# Side-chain edits at a nanobody interface with a DUF6922 protein

The nanobody studied here covers a largely helical surface of a DUF6922 domain-containing protein from Bacillota, where aromatic and aliphatic side chains lie among charged ones.

Target sequence: MAIPKKLPKFLWPLFHNYVPESIDPVRNWKFVIKTVMVAGTWEQLEWAAQTYGRDRFEQVVREDLEGNRELPRPVANFWSIALWGEPLPPLQKGERWKPTRKIPGV

Starting nanobody: QVQLQESGGGLVQPGGSLRLSCAASGFTDDSSLDSWVRQAPGEGREWVSDIFERLSFLYYADSVKGRFTIARDNVKNTLYLLMDSLKSDDTAVYYCARKVLGKDRMTVSYYWGQGTQVTVSS

In silico complex, binder last:
């Protein structure tokens, strides 16, 4: 599936705090996927999955878990199960992941 | 009451084929991750294949890639595992599992079937 050069208009409500015309689905693909993961409808998610494929969804979640963990914990847990069939891993030695004071949901 | 029930196992010769079925009843969810898991005698469980049907995400263990196909019939609410080119190493009890994802994306409920025996032997 080819990635469109312009963000489809039915996705624009997810980006109302931005200039949606300036979002490049090719260059900004991680931002588009992460936004849809957090707030997208099932139809917007289906579009993103068809457009970008599973591997890019996996990369977004993996990089988030290994980095700043910007995804809300329940959302990250959901995608871990959806992608790998596993809930979020427990805290590893070396504390690469630290729970917040409030762990939403799971 | 929710229930998962596997069927279609049996004895087959190496190189043969089987189709496993997992009938689901009593579920009211919109989204689930459906899985086949197998356990050979004296071994741990191996996750064979997953399908997140809503997004068309698939997973296959390396040991079954190219030989096994997972599929779901949403009308019958039935999960399938099509197994081709069976080997003696595929001998195991095969379980279906369903992870039901809540609408809030926060709650996951886990359900398991009782298993069906697959035996690959000459």
């Amino acid at each position: 599936m080819a990635i469109p050069k312009k963000l489809p208009k039915f996705l624009w409500p997810l980006f109302h705090n931005y200039v949606p015309e300036s979002i490049d689905p090719v260059r900004n693909w991680k931002f588009v996927i992460k936004t849809v993961m957090v707030a997208g409808t099932w139809e917007q998610l289906e579009w993103a999955a068809q457009t970008y494929g599973r591997d890019r969804f996996e990369q977004v979640v993996r990089e988030d878990l290994e980095g700043n963990r910007e995804l809300p914990r329940p959302v990250a847990n959901f995608w871990s199960i959806a992608l790998w069939g596993e809930p979020l891993p427990p805290l590893q030695k070396g504390e690469r992941w630290k729970p917040t004071r409030k762990i939403p949901g799971v | 009451q929710v229930q998962l029930q596997e069927s279609g196992g049996g004895l087959v010769q190496p190189g043969g084929s089987l189709r496993l079925s997992c009938a689901a009843s009593g579920f009211t969810d919109d989204s689930s991750l459906d899985s086949w898991v197998r356990q050979a005698p004296g071994e741990g469980r191996e996750w064979v294949s997953d399908i997140f049907e809503r997004l068309s995400f698939l997973y296959y263990a390396d040991s079954v890639k190219g030989r096994f196909t997972i599929a779901r019939d949403n009308v019958k609410n039935t999960l399938y595992l099509l197994m081709d080119s069976l080997k003696s190493d595929d001998t195991a009890v095969y379980y279906c599992a369903r992870k039901v994802l809540g609408k809030d994306r926060m709650t996951v409920s886990y359900y398991w079937g009782q298993g069906t025996q697959v035996t690959v032997s000459s």

All structures and outcomes are computed, not measured, and real binding may differ. Numbering is sequential along each chain rather than by an antibody scheme. Each mutant is made from, and compared with, the best design so far, called the working design.

## Ser31→Met/Arg105→Met/Met106→Ser

In CDR1, Ser31 rests on target Trp42. In CDR3, Arg105 hydrogen-bonds to the target backbone at Met37 and Gly40 and touches Phe78, while Met106 meets target Pro74. The mutant's predicted affinity decreases, so the starting design stays.

Met31 keeps the Trp42 contact, Met105 lies against target Val75 and Phe78, and Ser106 has no steady partner. Losing the hydrogen bonds and the Pro74 contact may outweigh the new packing.

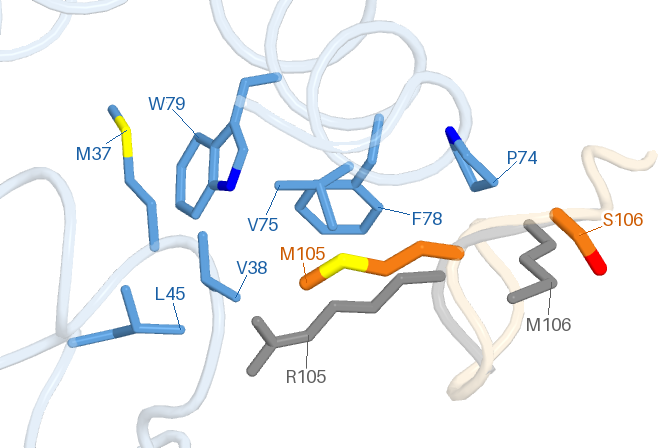
Arg105→Met/Met106→Ser near target Met37, Pro74, Val75 and Phe78, with old side chains gray, new ones orange and target residues blue. Each close-up shows one of several predicted models, with close polar atoms joined by dashes; a bond that most other predictions lack is treated as absent in the text.

## Ser31→Asp/Phe57→Met/Tyr110→Ala

Ser31 touches target Trp42, Tyr110 of CDR3 grazes target Ile81 and Pro87, and Phe57 of CDR2 sits among the target's Ala49, Arg54, Phe57 and Leu83. These edits make predicted binding much weaker.

The complex cannot be modelled reliably. Removing the ring at binder position 57 is a plausible cause, though the edits are not separated.

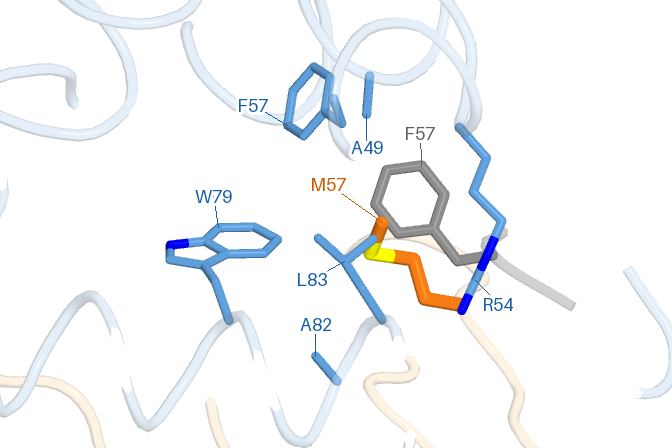
Phe57→Met among target Ala49, Arg54, Phe57 and Leu83.

## Ser31→Pro/Lys99→Arg/Gly102→Asp

Ser31 lies on target Trp42; in CDR3, Lys99 contacts target Ile81 and Gly102 has no lasting partner. The prediction finds this combination beneficial, and it becomes the working design.

Pro31 stays on Trp42, Arg99 hydrogen-bonds to the backbone of target Gly85, and Asp102 only brushes target Phe78. The unedited Lys103 takes over from Arg105 at target Gly40 and Phe78 and also reaches Leu45, while the bond to Met37 is lost. A rearranged CDR3 or a proline-stiffened CDR1 could be responsible, but no edit can be credited alone.

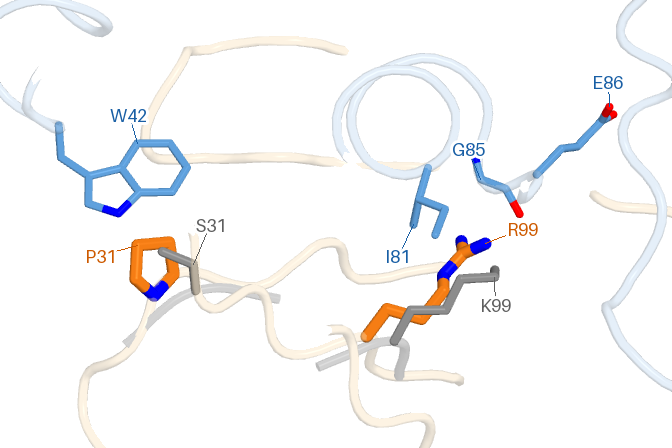
Lys99→Arg/Ser31→Pro with target Trp42, Ile81 and Gly85.

## Pro31→Met/Leu101→Trp/Lys103→Met

Pro31 contacts target Trp42, and Leu101 of CDR3 contacts target Phe78 and Ala82. Lys103 bonds to the target's Gly40 backbone and runs along Thr41, Trp42, Leu45 and Phe78. Modelled affinity falls sharply.

No dependable pose emerges. Methionine cannot replace lysine as a hydrogen-bond donor, and tryptophan may be too large for the leucine's place.

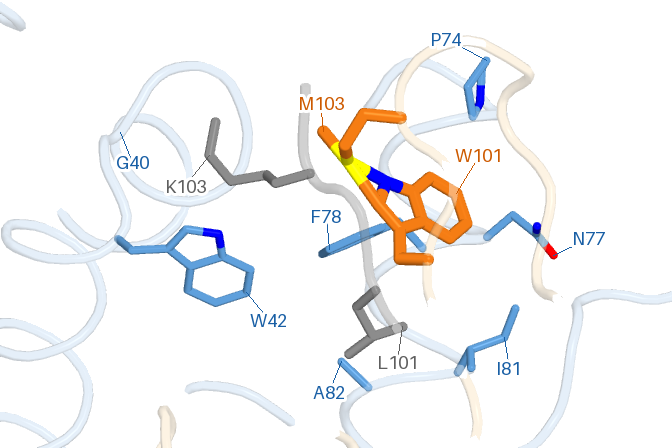
Lys103→Met/Leu101→Trp laid onto the working design's pose, near target Gly40, Trp42, Phe78 and Ala82.

## Phe57→Asp

The binder's Phe57 nestles against target Ala49, Arg54, Phe57 and Leu83. This edit is expected to make binding far weaker.

The model no longer places the nanobody with confidence. Although aspartate might pair with target Arg54, the site seems to need nonpolar bulk, and burying a carboxylate is costly.

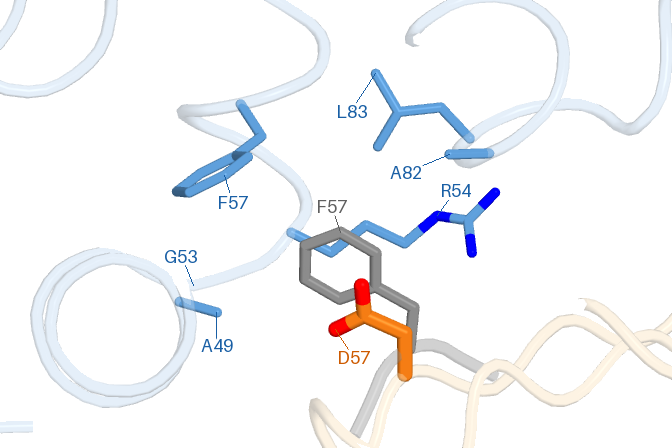
Phe57→Asp laid onto the working design's pose, beside target Ala49, Arg54, Phe57 and Leu83.

## Pro31→Asn/Phe52→Tyr/Arg54→Leu

All the replaced residues touch target Trp42. Within CDR2, Phe52 also meets target Ala82, and Arg54 forms a salt bridge with target Glu46. The computed verdict is strongly detrimental.

There is no trustworthy complex to inspect. Leucine cannot keep the salt bridge, and the tyrosine hydroxyl may suit its nonpolar surroundings poorly.

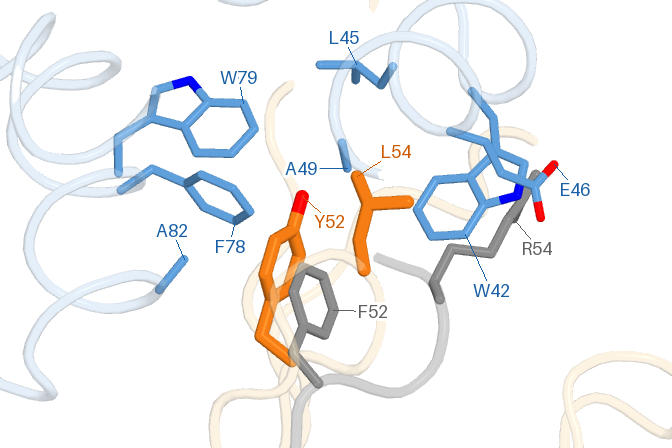
Arg54→Leu/Phe52→Tyr near target Trp42, Glu46 and Ala82.

## Leu55→Glu/Leu101→Asp/Tyr110→Asp

Leu55 of CDR2 fits among target Trp42, Leu45, Glu46, Ala49 and Trp79. Leu101 covers target Phe78 and Ala82, and Tyr110 skims Ile81. The mutant's predicted affinity decreases greatly.

Its placement is uncertain, probably because carboxylates now face hydrophobic surface, with Glu55 also liable to repel target Glu46.

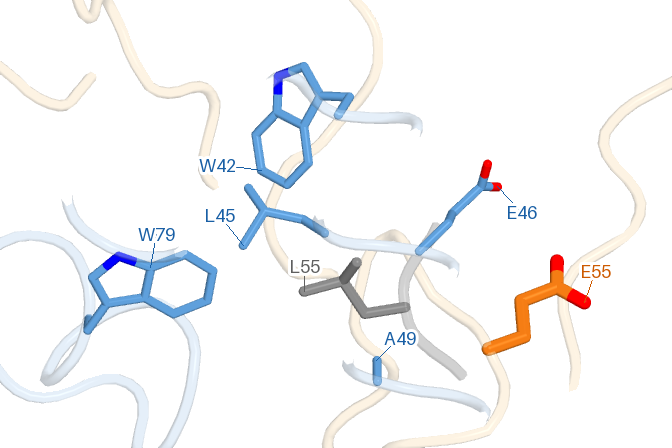
Leu55→Glu laid onto the working design's pose, among target Trp42, Leu45, Glu46 and Trp79.

## Leu33→Glu/Leu55→His/Phe57→Asp

Leu33 of CDR1 lightly touches target Ile81, Ala82 and Gly85, while binder Leu55 and Phe57 fill adjoining sites around target Ala49. Together the edits make modelled binding much weaker.

No convincing pose is found. Phe57→Asp has this effect by itself, so little can be inferred about its companions.

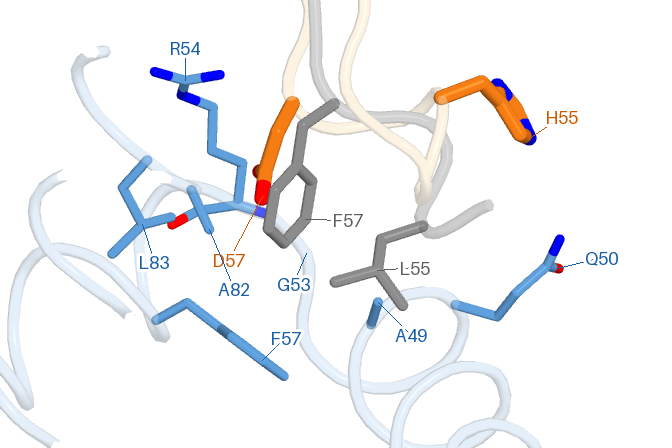
Leu55→His/Phe57→Asp laid onto the working design's pose, near target Ala49, Arg54 and Leu83.

## Arg54→Asn

The binder's Arg54 leans on target Trp42 and pairs with target Glu46. The prediction judges the edit detrimental.

Asn54 scarcely reaches Glu46 and no longer rests on Trp42, which suggests that arginine contributes through both length and charge.

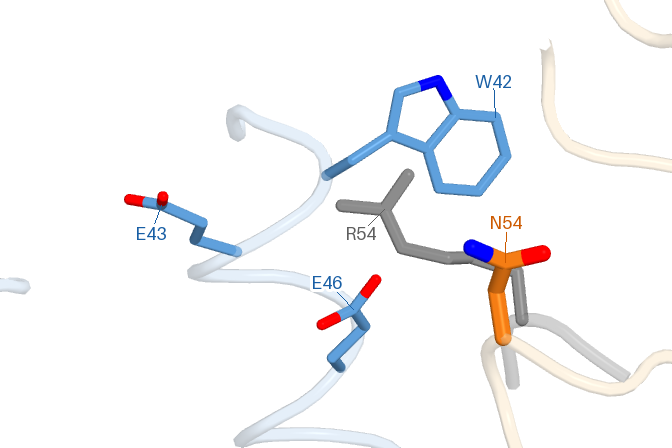
Arg54→Asn beside target Trp42, Glu43 and Glu46.

## Arg54→His/Phe57→Gln/Leu101→Thr

Binder Arg54 bridges to target Glu46, binder Phe57 occupies the site by target Ala49 and Leu83, and Leu101 lies on target Phe78 and Ala82. Computed affinity drops steeply.

The binding geometry is left unresolved. Weakening the salt bridge while making hydrophobic contacts more polar probably undermines several parts of the interface at once.

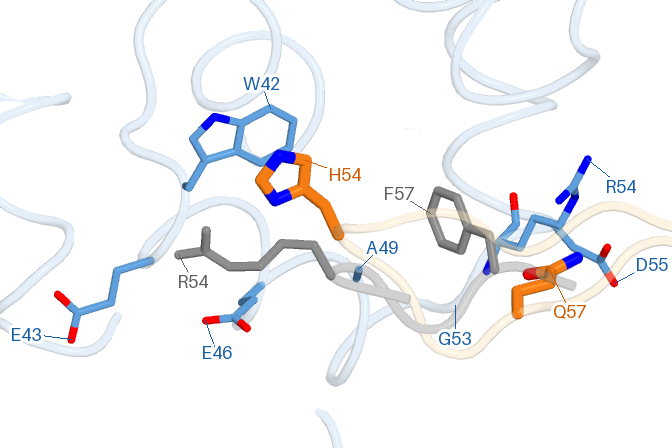
Arg54→His/Phe57→Gln laid onto the working design's pose, near target Trp42, Glu46, Ala49 and Arg54.

## Pro31→Trp

Pro31 sits against target Trp42. Tryptophan here makes predicted binding far weaker.

Trp31 spreads across target Met37, Gly40, Trp42, Leu45, Phe78 and Trp79, but the nanobody shifts: its Leu55 leaves target Trp42 and its Phe57 leaves target Ala49. The large ring apparently gains contacts at the expense of the CDR2 fit.

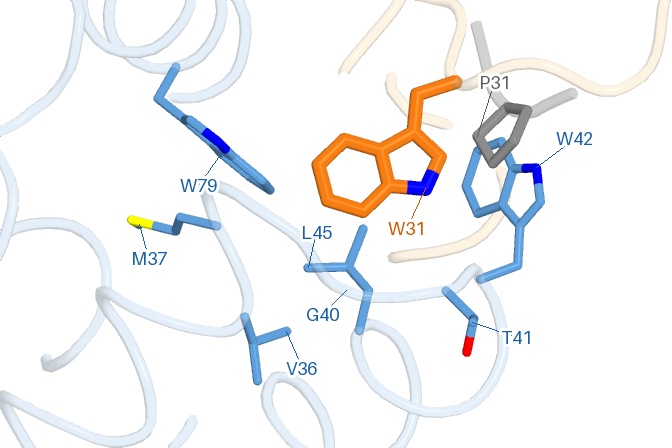
Pro31→Trp near target Met37, Gly40, Trp42 and Trp79, with the old binder laid onto the new pose.

## Phe52→Ala/Leu55→Gln/Tyr59→Lys

In CDR2, Phe52 spans target Trp42 and Ala82, Leu55 fills the site by target Leu45 and Trp79, and Tyr59 grazes target Arg54. In the model, the combination is highly detrimental.

No reliable complex results. Lost hydrophobic packing at binder positions 52 and 55 is a likely reason, although their shares are unknown.

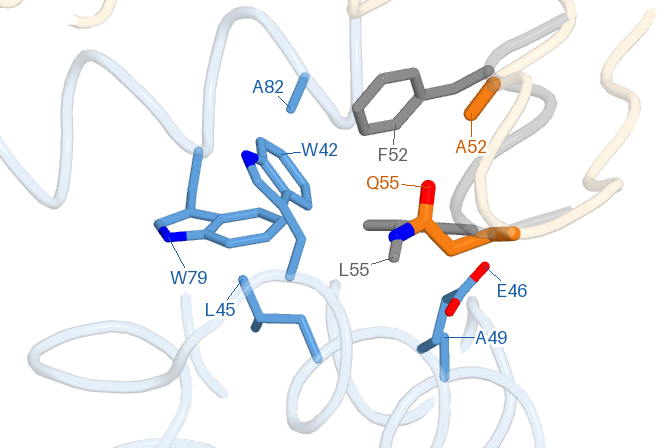
Leu55→Gln/Phe52→Ala laid onto the working design's pose, near target Trp42, Leu45, Trp79 and Ala82.

## Pro31→Tyr

The edit replaces the compact proline that rests on target Trp42. The mutant's expected affinity decreases.

Tyr31 hydrogen-bonds to the target backbone at Val36, Gly40 and Thr41 and packs broadly around Trp42. The pose moves, however, separating Leu55 and Lys103 from target Trp42 and breaking the bond from Arg99 to target Gly85. As with tryptophan, bulk seems to displace the binder, though the new hydrogen bonds may soften the cost.

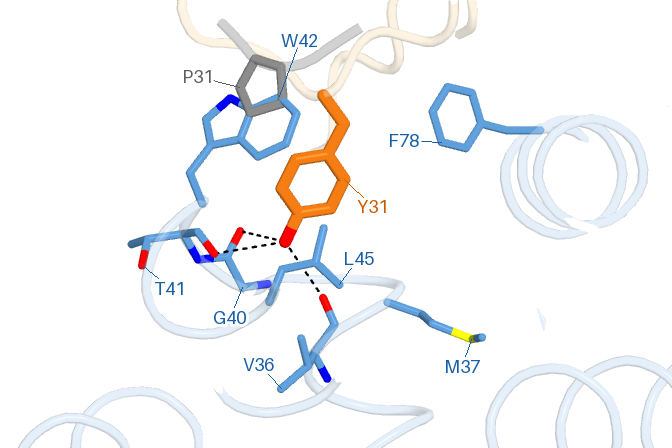
Pro31→Tyr near target Val36, Gly40, Thr41 and Trp42, with the old binder laid onto the new pose.

## Leu55→Lys

Leu55 is surrounded by target Trp42, Leu45, Glu46, Ala49 and Trp79. Lysine makes computed binding much weaker.

The model settles on no clear arrangement. Any attraction to Glu46 presumably fails to repay the burial of a charge in this mostly hydrophobic site.

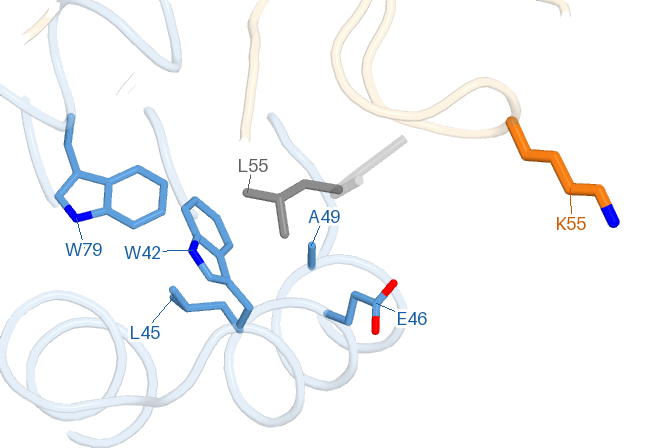
Leu55→Lys laid onto the working design's pose, among target Trp42, Leu45, Glu46 and Trp79.

## Arg54→Lys/Leu55→His/Phe57→Leu

These CDR2 residues cover the target from Trp42 and Glu46 across Ala49 to Leu83. The predicted effect is severely detrimental.

In a shifted pose, Lys54 and His55 merely brush target Gln50, and Leu57 keeps much of the old site but loses target Leu83. Preserving charge at position 54 and hydrophobicity at 57 seems insufficient here, perhaps because histidine fits Leu55's site poorly.

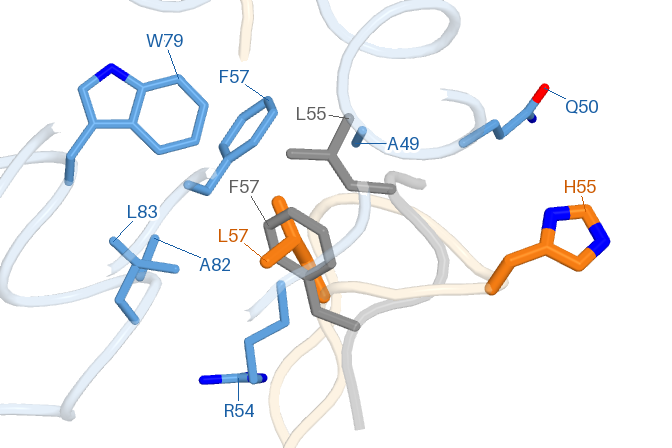
Phe57→Leu/Leu55→His near target Ala49, Gln50, Arg54 and Leu83.

## Val108→Ala

Val108 of CDR3 rests against target Ile81. The mutant's predicted affinity increases greatly, and the edit joins the working design.

Ala108 still touches Ile81, Arg99 now packs there too, and binder Phe57 gains target Gly53. The smaller side chain may let the surfaces settle closer, although these modest changes do not fully explain so large a gain.

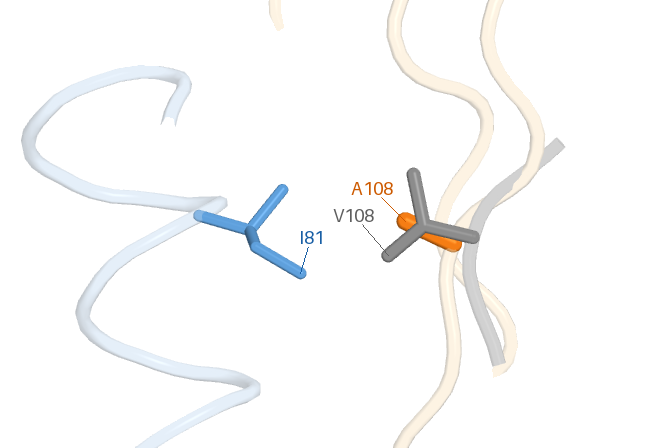
Val108→Ala against target Ile81.

## What the target asks of a binder

The best design overall carries Ser31→Pro/Lys99→Arg/Gly102→Asp/Val108→Ala. Its interface is modelled confidently, and its predicted binding is far better than that of the starting nanobody.

Final sequence: QVQLQESGGGLVQPGGSLRLSCAASGFTDDPSLDSWVRQAPGEGREWVSDIFERLSFLYYADSVKGRFTIARDNVKNTLYLLMDSLKSDDTAVYYCARRVLDKDRMTASYYWGQGTQVTVSS

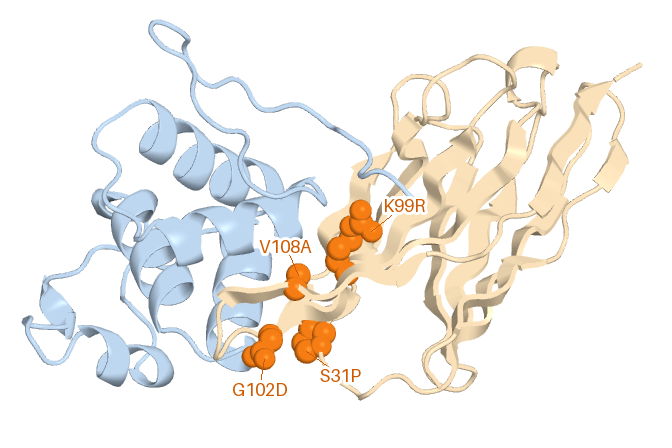
The whole final complex, with the target pale blue, the binder pale orange and side chains that differ from the start as orange spheres.

The predictions favor a CDR2 with a hydrophobic core: leucine at 55 against target Trp42, Leu45 and Trp79, and phenylalanine at 57 against target Ala49 and Leu83. Beside them, they favor a long, positive arginine at 54 for target Glu46. Single edits support each of these choices. Binder Phe52 and Leu101 add nonpolar cover over target Trp42 and Ala82, though their evidence comes only from combined edits.

In CDR3, small alanine is favored over valine at 108, facing target Ile81. Arg99 and Lys103 offer long hydrogen-bond donors to the target backbone at Gly85 and Gly40, but their individual worth is untested. The final model also places binder Trp47, Asp50 and Tyr59 against target Arg101, and framework Arg45 and Trp112 against target Ile103.

The predictions disfavor charge in place of the binder's Leu55 or Phe57, a short neutral residue at 54, and large aromatics at 31. There they favor a compact residue such as proline, which touches target Trp42 while leaving the rest of the interface in place.